Designing an antibody against a bacterial SH3 domain-containing protein

The target is a bacterial SH3 domain-containing protein, or possibly one domain of it. The site is a patch of loops with a few neighboring strand residues, and the binder is an antibody Fv made of heavy chain (HC) and light chain (LC) variable domains.

Target sequence: MQALITTAHHTDYPNPIAFRAGERVSIGHEDDEFPCWVRTLTADGNEGWAPLSLLTLAAEGEALAQQDYTARELDVVVGERVRVERELAGWLWAHNEAGQSGWIPASAIAPVS

Starting design: VH: QVQLQESGPGLVKPSETLSLTCTVSGFSVSSSNWHWVRQAPGKGLEWLGVIYIDGSTFYNTPFTSRLTISVDTSKNQFSLKLSSVTAADTAVYYCARQGYSGNFHWGQGTLVTVSS VL: EIVLTQSPDFQSVTPKEKVTITCRASQSVSRVLHWYQQKPDQSPKLLIKHASTLESGIPSRFSGSGSGTDFTLTINSLEAEDAATYYCQQDLSLPFTFGQGTKLEIK

Co-folded model of the target and the binder:
Amino acid sequence: MQALITTAHHTDYPNPIAFRAGERVSIGHEDDEFPCWVRTLTADGNEGWAPLSLLTLAAEGEALAQQDYTARELDVVVGERVRVERELAGWLWAHNEAGQSGWIPASAIAPVS
Amino acid sequence: QVQLQESGPGLVKPSETLSLTCTVSGFSVSSSNWHWVRQAPGKGLEWLGVIYIDGSTFYNTPFTSRLTISVDTSKNQFSLKLSSVTAADTAVYYCARQGYSGNFHWGQGTLVTVSS
Amino acid sequence: EIVLTQSPDFQSVTPKEKVTITCRASQSVSRVLHWYQQKPDQSPKLLIKHASTLESGIPSRFSGSGSGTDFTLTINSLEAEDAATYYCQQDLSLPFTFGQGTKLEIK
């Protein structure tokens, strides 16, 4: 799906977490702004936000990943065109025209009301 | 090296149309979003509007009925027309390229005086 | 429309002093805020992008900080050439808006 950016997004997230399906992770609290995102600690010691829908609880404070995932975000500016591949828990996986990809908030393409 | 140069009449009579052209050098006018900003003497910066790569436009609310921004790809230029001007439209007019980080790269500016 | 309010409107300063200029947004702009310097009869010049990233070629005495609604431009050890008007700008969403400006003069 092609979309026009109407609200900019700028990230300062230089080391996004990632995990593979079947990987065990530690989980903590949900994000205040984006419910259904949970604080996640991967085995390599990295920490970040991941969607609860990709995780199955295994033990207290631990979960198994159901799918591959990366938290990488995409910088976008107003008036930029992107291709939206999928939506997950209020975020869009998008591709810019330079071939870069990452998460942007769903509000980045919402009509200005 | 990208350069932006505004041109047009420096004096416009009230009720007439203010018309300016921004000539783009070292960059394709078809490859960016382009903005107009103005500054009344001794005052701050006022954003007027943008033309996107696809030719669509967005104008600031006070100007929606009077402002037209357009592109001429054959001349590598974009332009501003502001109809029904008054003395309140006296300003330095800047054209600007929207950079990849969203900030502006500014032209040199041209003063337009609205006076009889 | 996102309103940006700068403080102070005007400041007379002595060379080598530290100068702080603030910009407050009427709603969060995240880090999508830029700072420009404008000298008399010149176009604005980009100093800082995305709140804190120094533009190439800008002296290191300039720095920016903040996120959300409160932003600061700092000039450490002011030089005479820094006499100018400074503007913040948001490009989070249309219409793009500028602060009203802060004029710095050298005593």

Numbering runs sequentially along each chain, without an antibody numbering scheme. Residues marked HC or LC are the binder's, and all others are the target's. Every structure and outcome here is computed from a predicted interface, and none is measured.

At the start, LC V32, LC H50 and LC L92 meet the target loop carrying T7, A8 and H10. LC L94 and LC F96 rest against V78, HC Q98 hydrogen bonds to the V78 backbone, and HC Y52 lies against G79. Each mutant is built on the running best, initially this design, and compared with it.

Does the LC V32F mutant gain or lose affinity? Prediction: it loses a great deal. In CDR-L1, valine sits against target A8, but with phenylalanine the antibody cannot be placed reliably on the target. There are therefore no trustworthy new contacts to explain the loss, and the starting design stays.

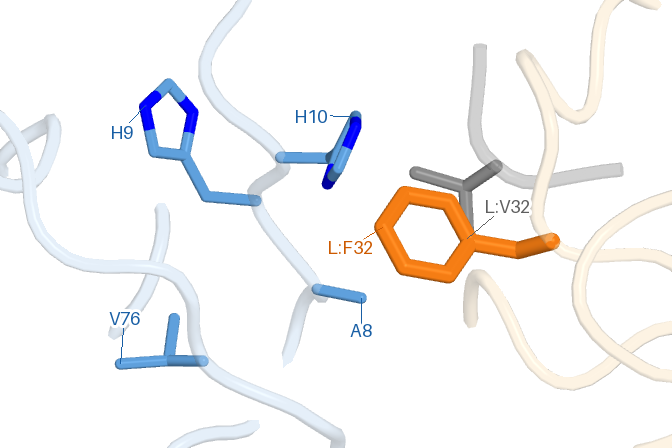
LC V32F beside target A8, H9, H10 and V76, with the old side chain gray, the new one orange and target residues blue. These views use one predicted model apiece and draw its polar contacts as dashes; the discussion ignores those that don't recur across predictions.

Should the combination of HC Y52F, HC S56P and LC L92Y be avoided? Prediction: no, it boosts binding. Without its hydroxyl, HC F52 in CDR-H2 reaches the nonpolar L4 and V78 as well as G79. HC P56 grazes R81, where serine had no lasting contact, and the HC I53 backbone gains a hydrogen bond to that arginine. In CDR-L3, LC Y92 keeps leucine's contacts with T7 and A8, including the backbone hydrogen bond to A8. A snugger CDR-H2 may be responsible, though no replacement is tested alone. All three carry forward.

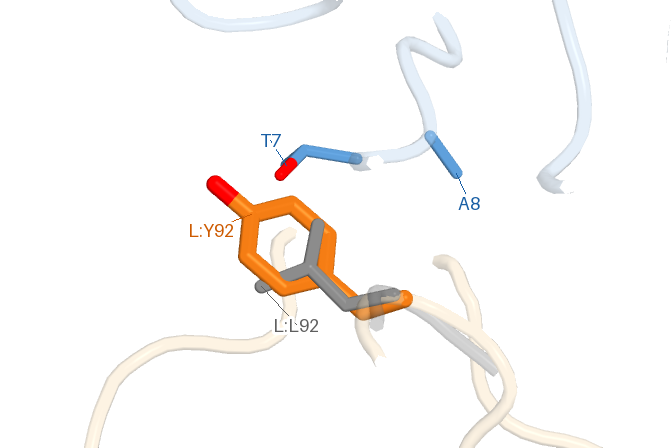
LC L92Y beside target T7 and A8.

What is the expected outcome of HC I53E, HC Y100N and LC F96Y? Prediction: probably diminished binding. HC E53 loses the backbone bond to R81 and brings a negative charge close to target E97, so repulsion is a plausible cause. HC N100 skims V77 as tyrosine did, and LC Y96 retains the ring contact with V78.

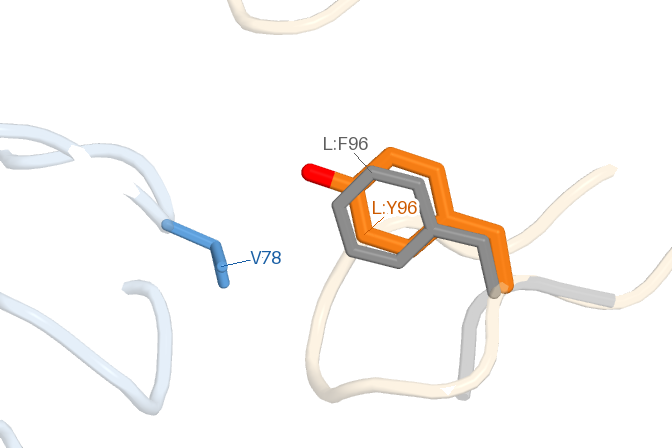
LC F96Y beside target V78.

Does the antibody bind better with HC D54N, LC R31K and LC S93L? Prediction: no, worse. HC N54 trades a salt bridge with R81 for a glancing contact. LC K31 stays at the edge of H10, and LC L93 at the edge of T6, T7 and V78. Although LC H50 gains a hydrogen bond to H10, HC F52 loses L4 and V78, and HC I53 loses its bond to R81. This broader loosening of CDR-H2 may account for the drop.

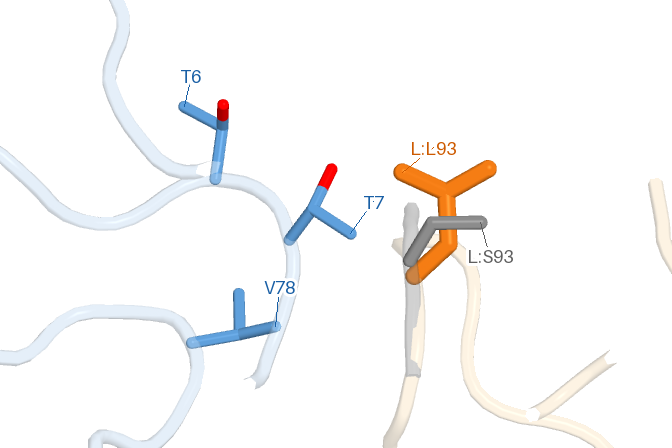
LC S93L beside target T6, T7 and V78.

Is affinity gained or lost with HC T57Y, HC Q98I and LC L94Y? Prediction: it is lost, by a wide margin. No dependable binding arrangement emerges. HC T57 had no regular contact, but the other two positions both served V78. Isoleucine cannot reproduce glutamine's side-chain hydrogen bond, and tyrosine may be too bulky for leucine's place, so either could contribute.

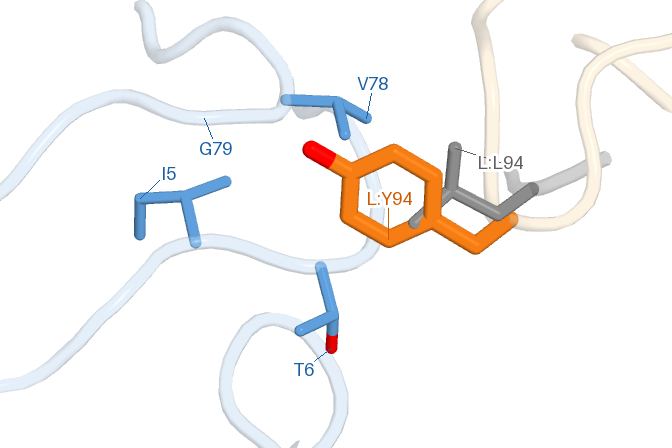
LC L94Y beside target I5, T6, V78 and G79.

Should HC Q98G be avoided? Prediction: yes, binding drops. Glutamine reaches from CDR-H3 to hydrogen bond with the V78 backbone, while glycine makes no lasting contact. This single replacement suggests that the bond matters, although glycine may also make the loop more flexible.

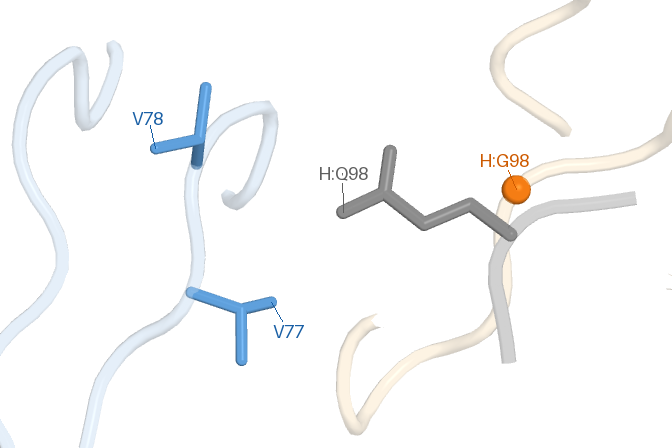
HC Q98G beside target V77 and V78.

What should we expect from HC I53G, LC Y92I and LC L94F? Prediction: probably much weaker binding. These positions engaged R81, the T7 and A8 pair, and V78, respectively. With all three altered, the antibody's placement is uncertain, so the contacts cannot tell us which replacement does the damage.

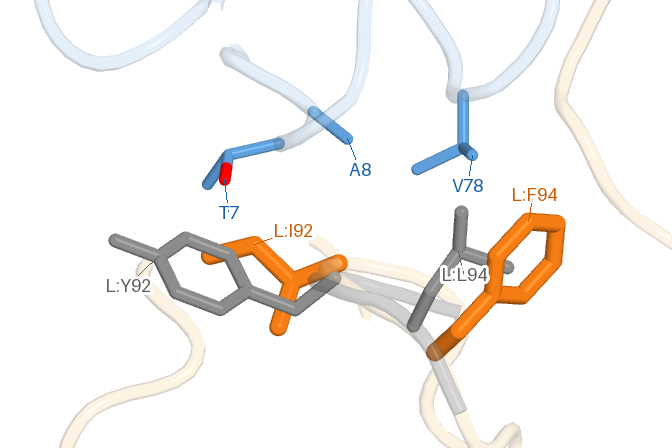
LC Y92I and LC L94F beside target T7, A8 and V78.

Does the antibody bind better with HC Y100F? Prediction: no, about the same. Either ring only brushes V77, suggesting that the hydroxyl at this CDR-H3 position contributes little. The running best keeps its tyrosine.

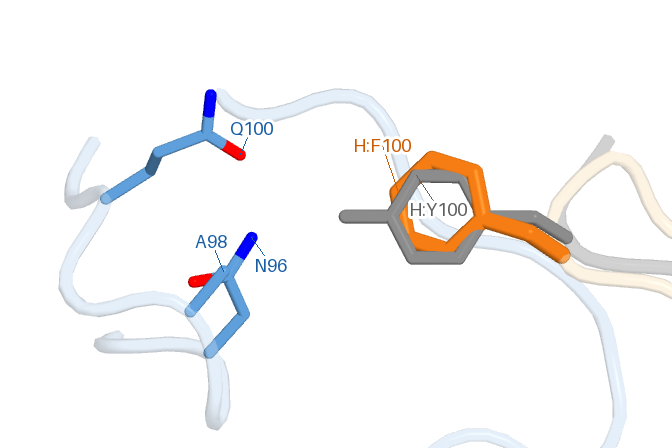
HC Y100F with target N96, A98 and Q100.

Does the HC D54G mutant gain or lose affinity? Prediction: neither; affinity is roughly conserved. Aspartate's salt bridge with R81 gives way to a faint contact. Charge pairs near the surface compete with water and often yield little net benefit, which may be why this one looks dispensable. The replacement is not kept.

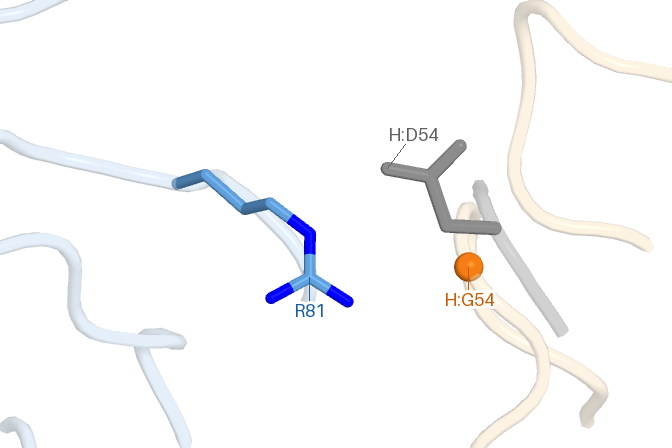
HC D54G beside target R81.

Should LC V32F be avoided on the present running best? Prediction: no, it boosts binding. Where valine reached only A8, the ring spreads across A8, H9 and H10, plausibly offering the histidines a broad, flat surface. LC R31 also gains a salt bridge with D75, while LC H50 loses its packing against H10.

The same replacement fared very poorly in the starting design. The backgrounds differ only by HC Y52F, HC S56P and LC L92Y, so its value appears to depend on one or more of them. LC F32 joins the running best.

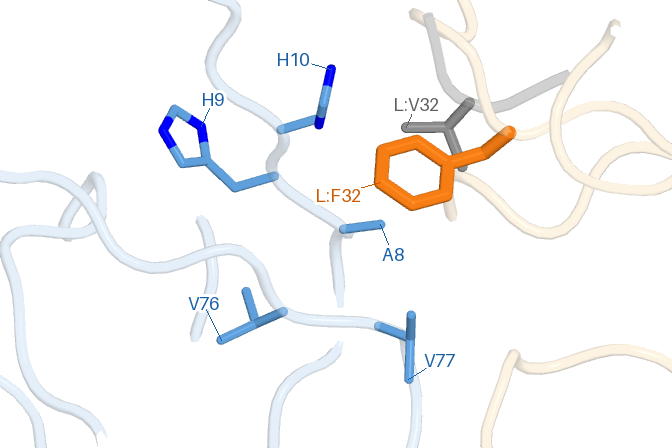
LC V32F beside target A8, H9, H10, V76 and V77.

What is the expected outcome of LC R31T, LC F32L and LC Y92V? Prediction: probably greatly diminished binding. LC T31 loses the D75 salt bridge and most of its contact with H10. LC L32 holds A8 and H10 but misses H9, and LC V92 keeps the backbone bond to A8 while giving up the packing against T7 and A8. The smaller side chains seem to leave this loop poorly covered, and a new contact between HC N33 and G79 does not compensate.

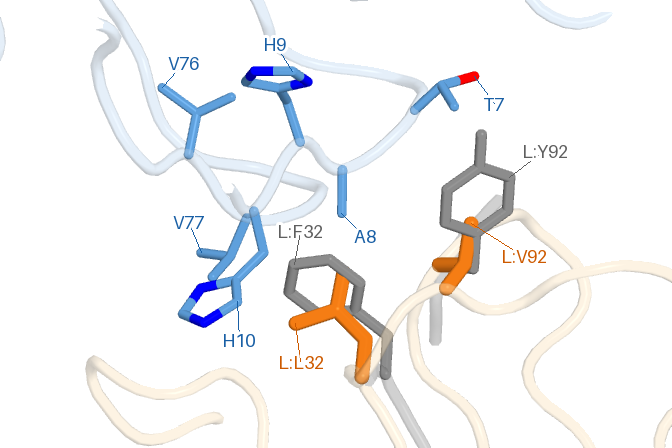
LC F32L and LC Y92V beside target T7, A8, H9, H10, V76 and V77.

Does the antibody bind better with HC Y100W, HC S101K and LC F32N? Prediction: no, far worse. Both CDR-H3 positions remain on the fringe of V77. The visible change is at LC N32, where a small polar side chain merely skims A8 and V77 in place of a ring spanning A8 to H10. The LC R31 salt bridge also goes. Losing the ring is a likely cause, though the bulkier HC residues may share the blame.

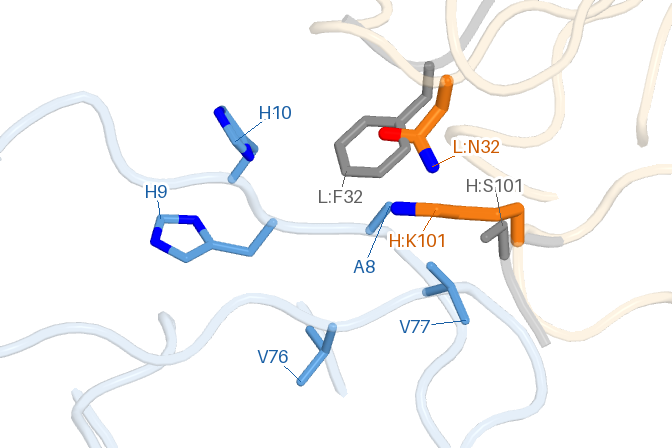
LC F32N and HC S101K beside target A8, H9, H10, V76 and V77.

Is affinity gained or lost with HC N103D? Prediction: neither; it stays about level. Neither asparagine nor aspartate makes a persistent target contact from this part of CDR-H3, so the added charge probably has little to act on. The running best is unchanged.

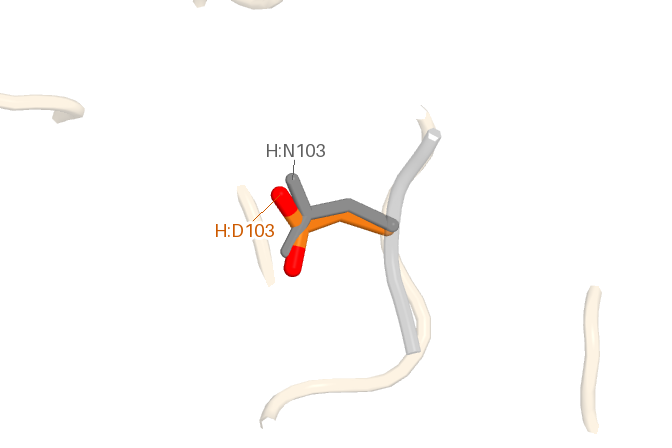
HC N103D, with no target residue near enough to draw.

Should the combination of HC N33G, LC D91N and LC S93N be avoided? Prediction: yes, binding drops. In the running best, HC N33 in CDR-H1 hydrogen bonds to the G79 backbone, and glycine gives that up. LC N91, like aspartate, only grazes A8 and V78. There are gains too: LC N93 turns serine's light contact into hydrogen bonds with T7 and the T6 backbone, HC P56 meets L4, and HC F58 meets L4 and T6. The lost G79 bond or the removed LC D91 charge may outweigh them.

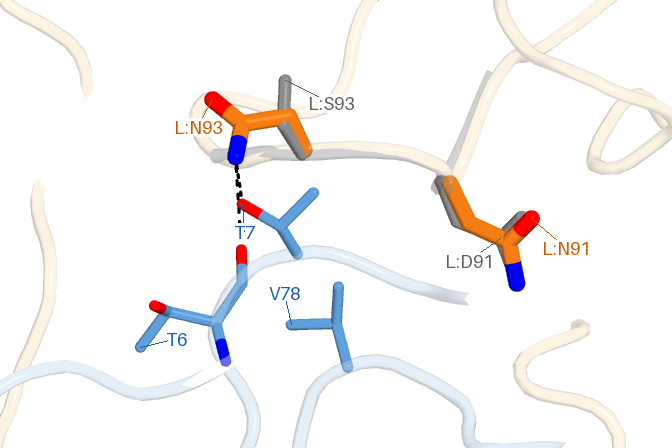
LC S93N and LC D91N beside target T6, T7 and V78.

What should we expect from HC G99L, HC F104L and LC S93T? Prediction: probably improved binding. Where serine was only loosely engaged, LC T93 hydrogen bonds to T7 and the T6 backbone and nestles against T7. Threonine keeps the hydroxyl and adds a methyl group, which may help both orient and pack it. Neither HC position has a lasting target contact before or after, but they could help by shaping CDR-H3. All three replacements carry forward, despite the loss of the salt bridge between LC R31 and D75.

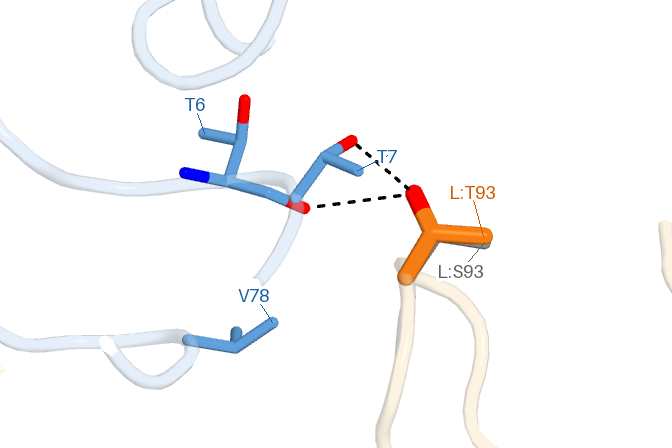
LC S93T beside target T6, T7 and V78.

Does the antibody bind better with HC N33Q, LC R31N and LC L94I? Prediction: no, far worse. The longer HC Q33 loses the hydrogen bond to the G79 backbone and only brushes that residue, suggesting that reach matters here. LC N31 still lies against H10, LC I94 keeps V78 and adds a backbone bond with T6, and HC F52 picks up V78. The contacts do not fully explain so large a loss.

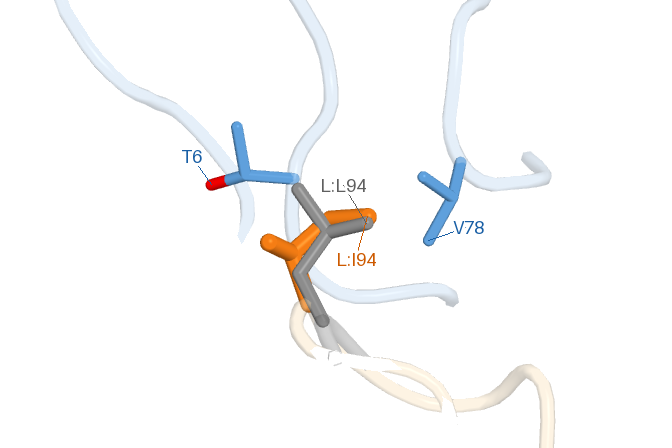
LC L94I beside target T6 and V78.

Does the mutant with HC P56S, LC F32V and LC Y92V gain or lose affinity? Prediction: it loses a great deal. LC V32 retreats from H9 and H10 to A8 alone, while LC V92 keeps A8 but loses T7. HC S56 grazes L4 instead of R81. The hydrogen bonds from HC I53 and LC T93 disappear too, suggesting that the replaced residues help hold their neighbors in position.

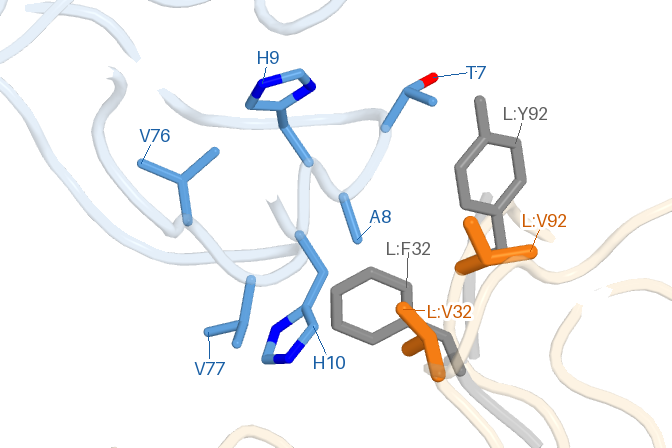
LC Y92V and LC F32V beside target T7, A8, H9, H10, V76 and V77.

Should HC S101W be avoided? Prediction: yes, binding drops sharply. Serine just reaches V77 from CDR-H3, and with tryptophan no convincing complex is found. The large ring may simply lack room, though crowding remains an inference.

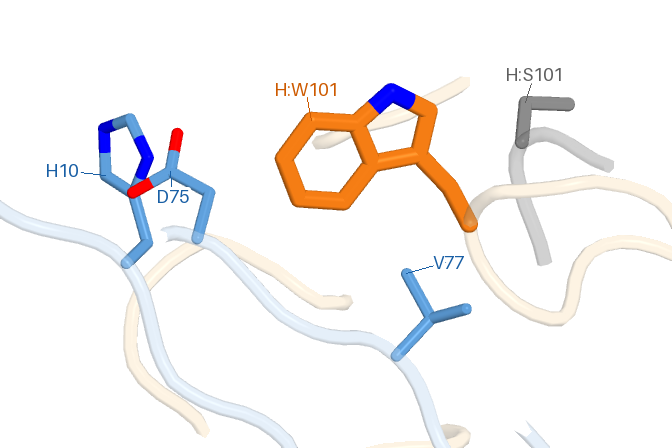
HC S101W, laid onto the earlier design's pose, beside target H10, D75 and V77.

The overall best design carries HC Y52F, HC S56P, HC G99L, HC F104L, LC V32F, LC L92Y and LC S93T. It is predicted to bind far better than the start, with moderate confidence in the modelled interface.

Final design: VH: QVQLQESGPGLVKPSETLSLTCTVSGFSVSSSNWHWVRQAPGKGLEWLGVIFIDGPTFYNTPFTSRLTISVDTSKNQFSLKLSSVTAADTAVYYCARQLYSGNLHWGQGTLVTVSS VL: EIVLTQSPDFQSVTPKEKVTITCRASQSVSRFLHWYQQKPDQSPKLLIKHASTLESGIPSRFSGSGSGTDFTLTINSLEAEDAATYYCQQDYTLPFTFGQGTKLEIK

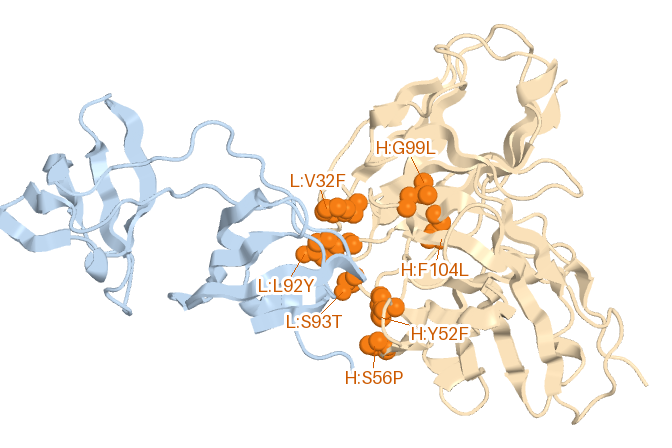
The whole final complex, with the target pale blue, the binder pale orange and side chains that differ from the start as orange spheres.

Along the target loop from T6 to H10, the predictions favor broad coverage and well-placed hydrogen bonds. That means aromatic rings at LC F32 and LC Y92 and a small hydroxyl-bearing side chain at LC T93, with LC R31 lying against H10. The LC F32 ring helps only in a suitable background.

Around V78 and G79, they favor nonpolar contacts from LC L94, LC F96 and HC F52, with the amides of HC Q98 and HC N33 reaching the target backbone. HC F52 also covers L4, HC F58 meets V112, and the HC I53 backbone holds R81. The salt bridges to R81 and D75 appear less important.

The predictions argue against shrinking the LC F32 and LC Y92 rings, removing or resizing those two amides, placing a negative charge near E97, or putting tryptophan at HC position 101. Of these cautions, only HC Q98G and HC S101W are tested directly as single replacements, so the others deserve to be held more loosely.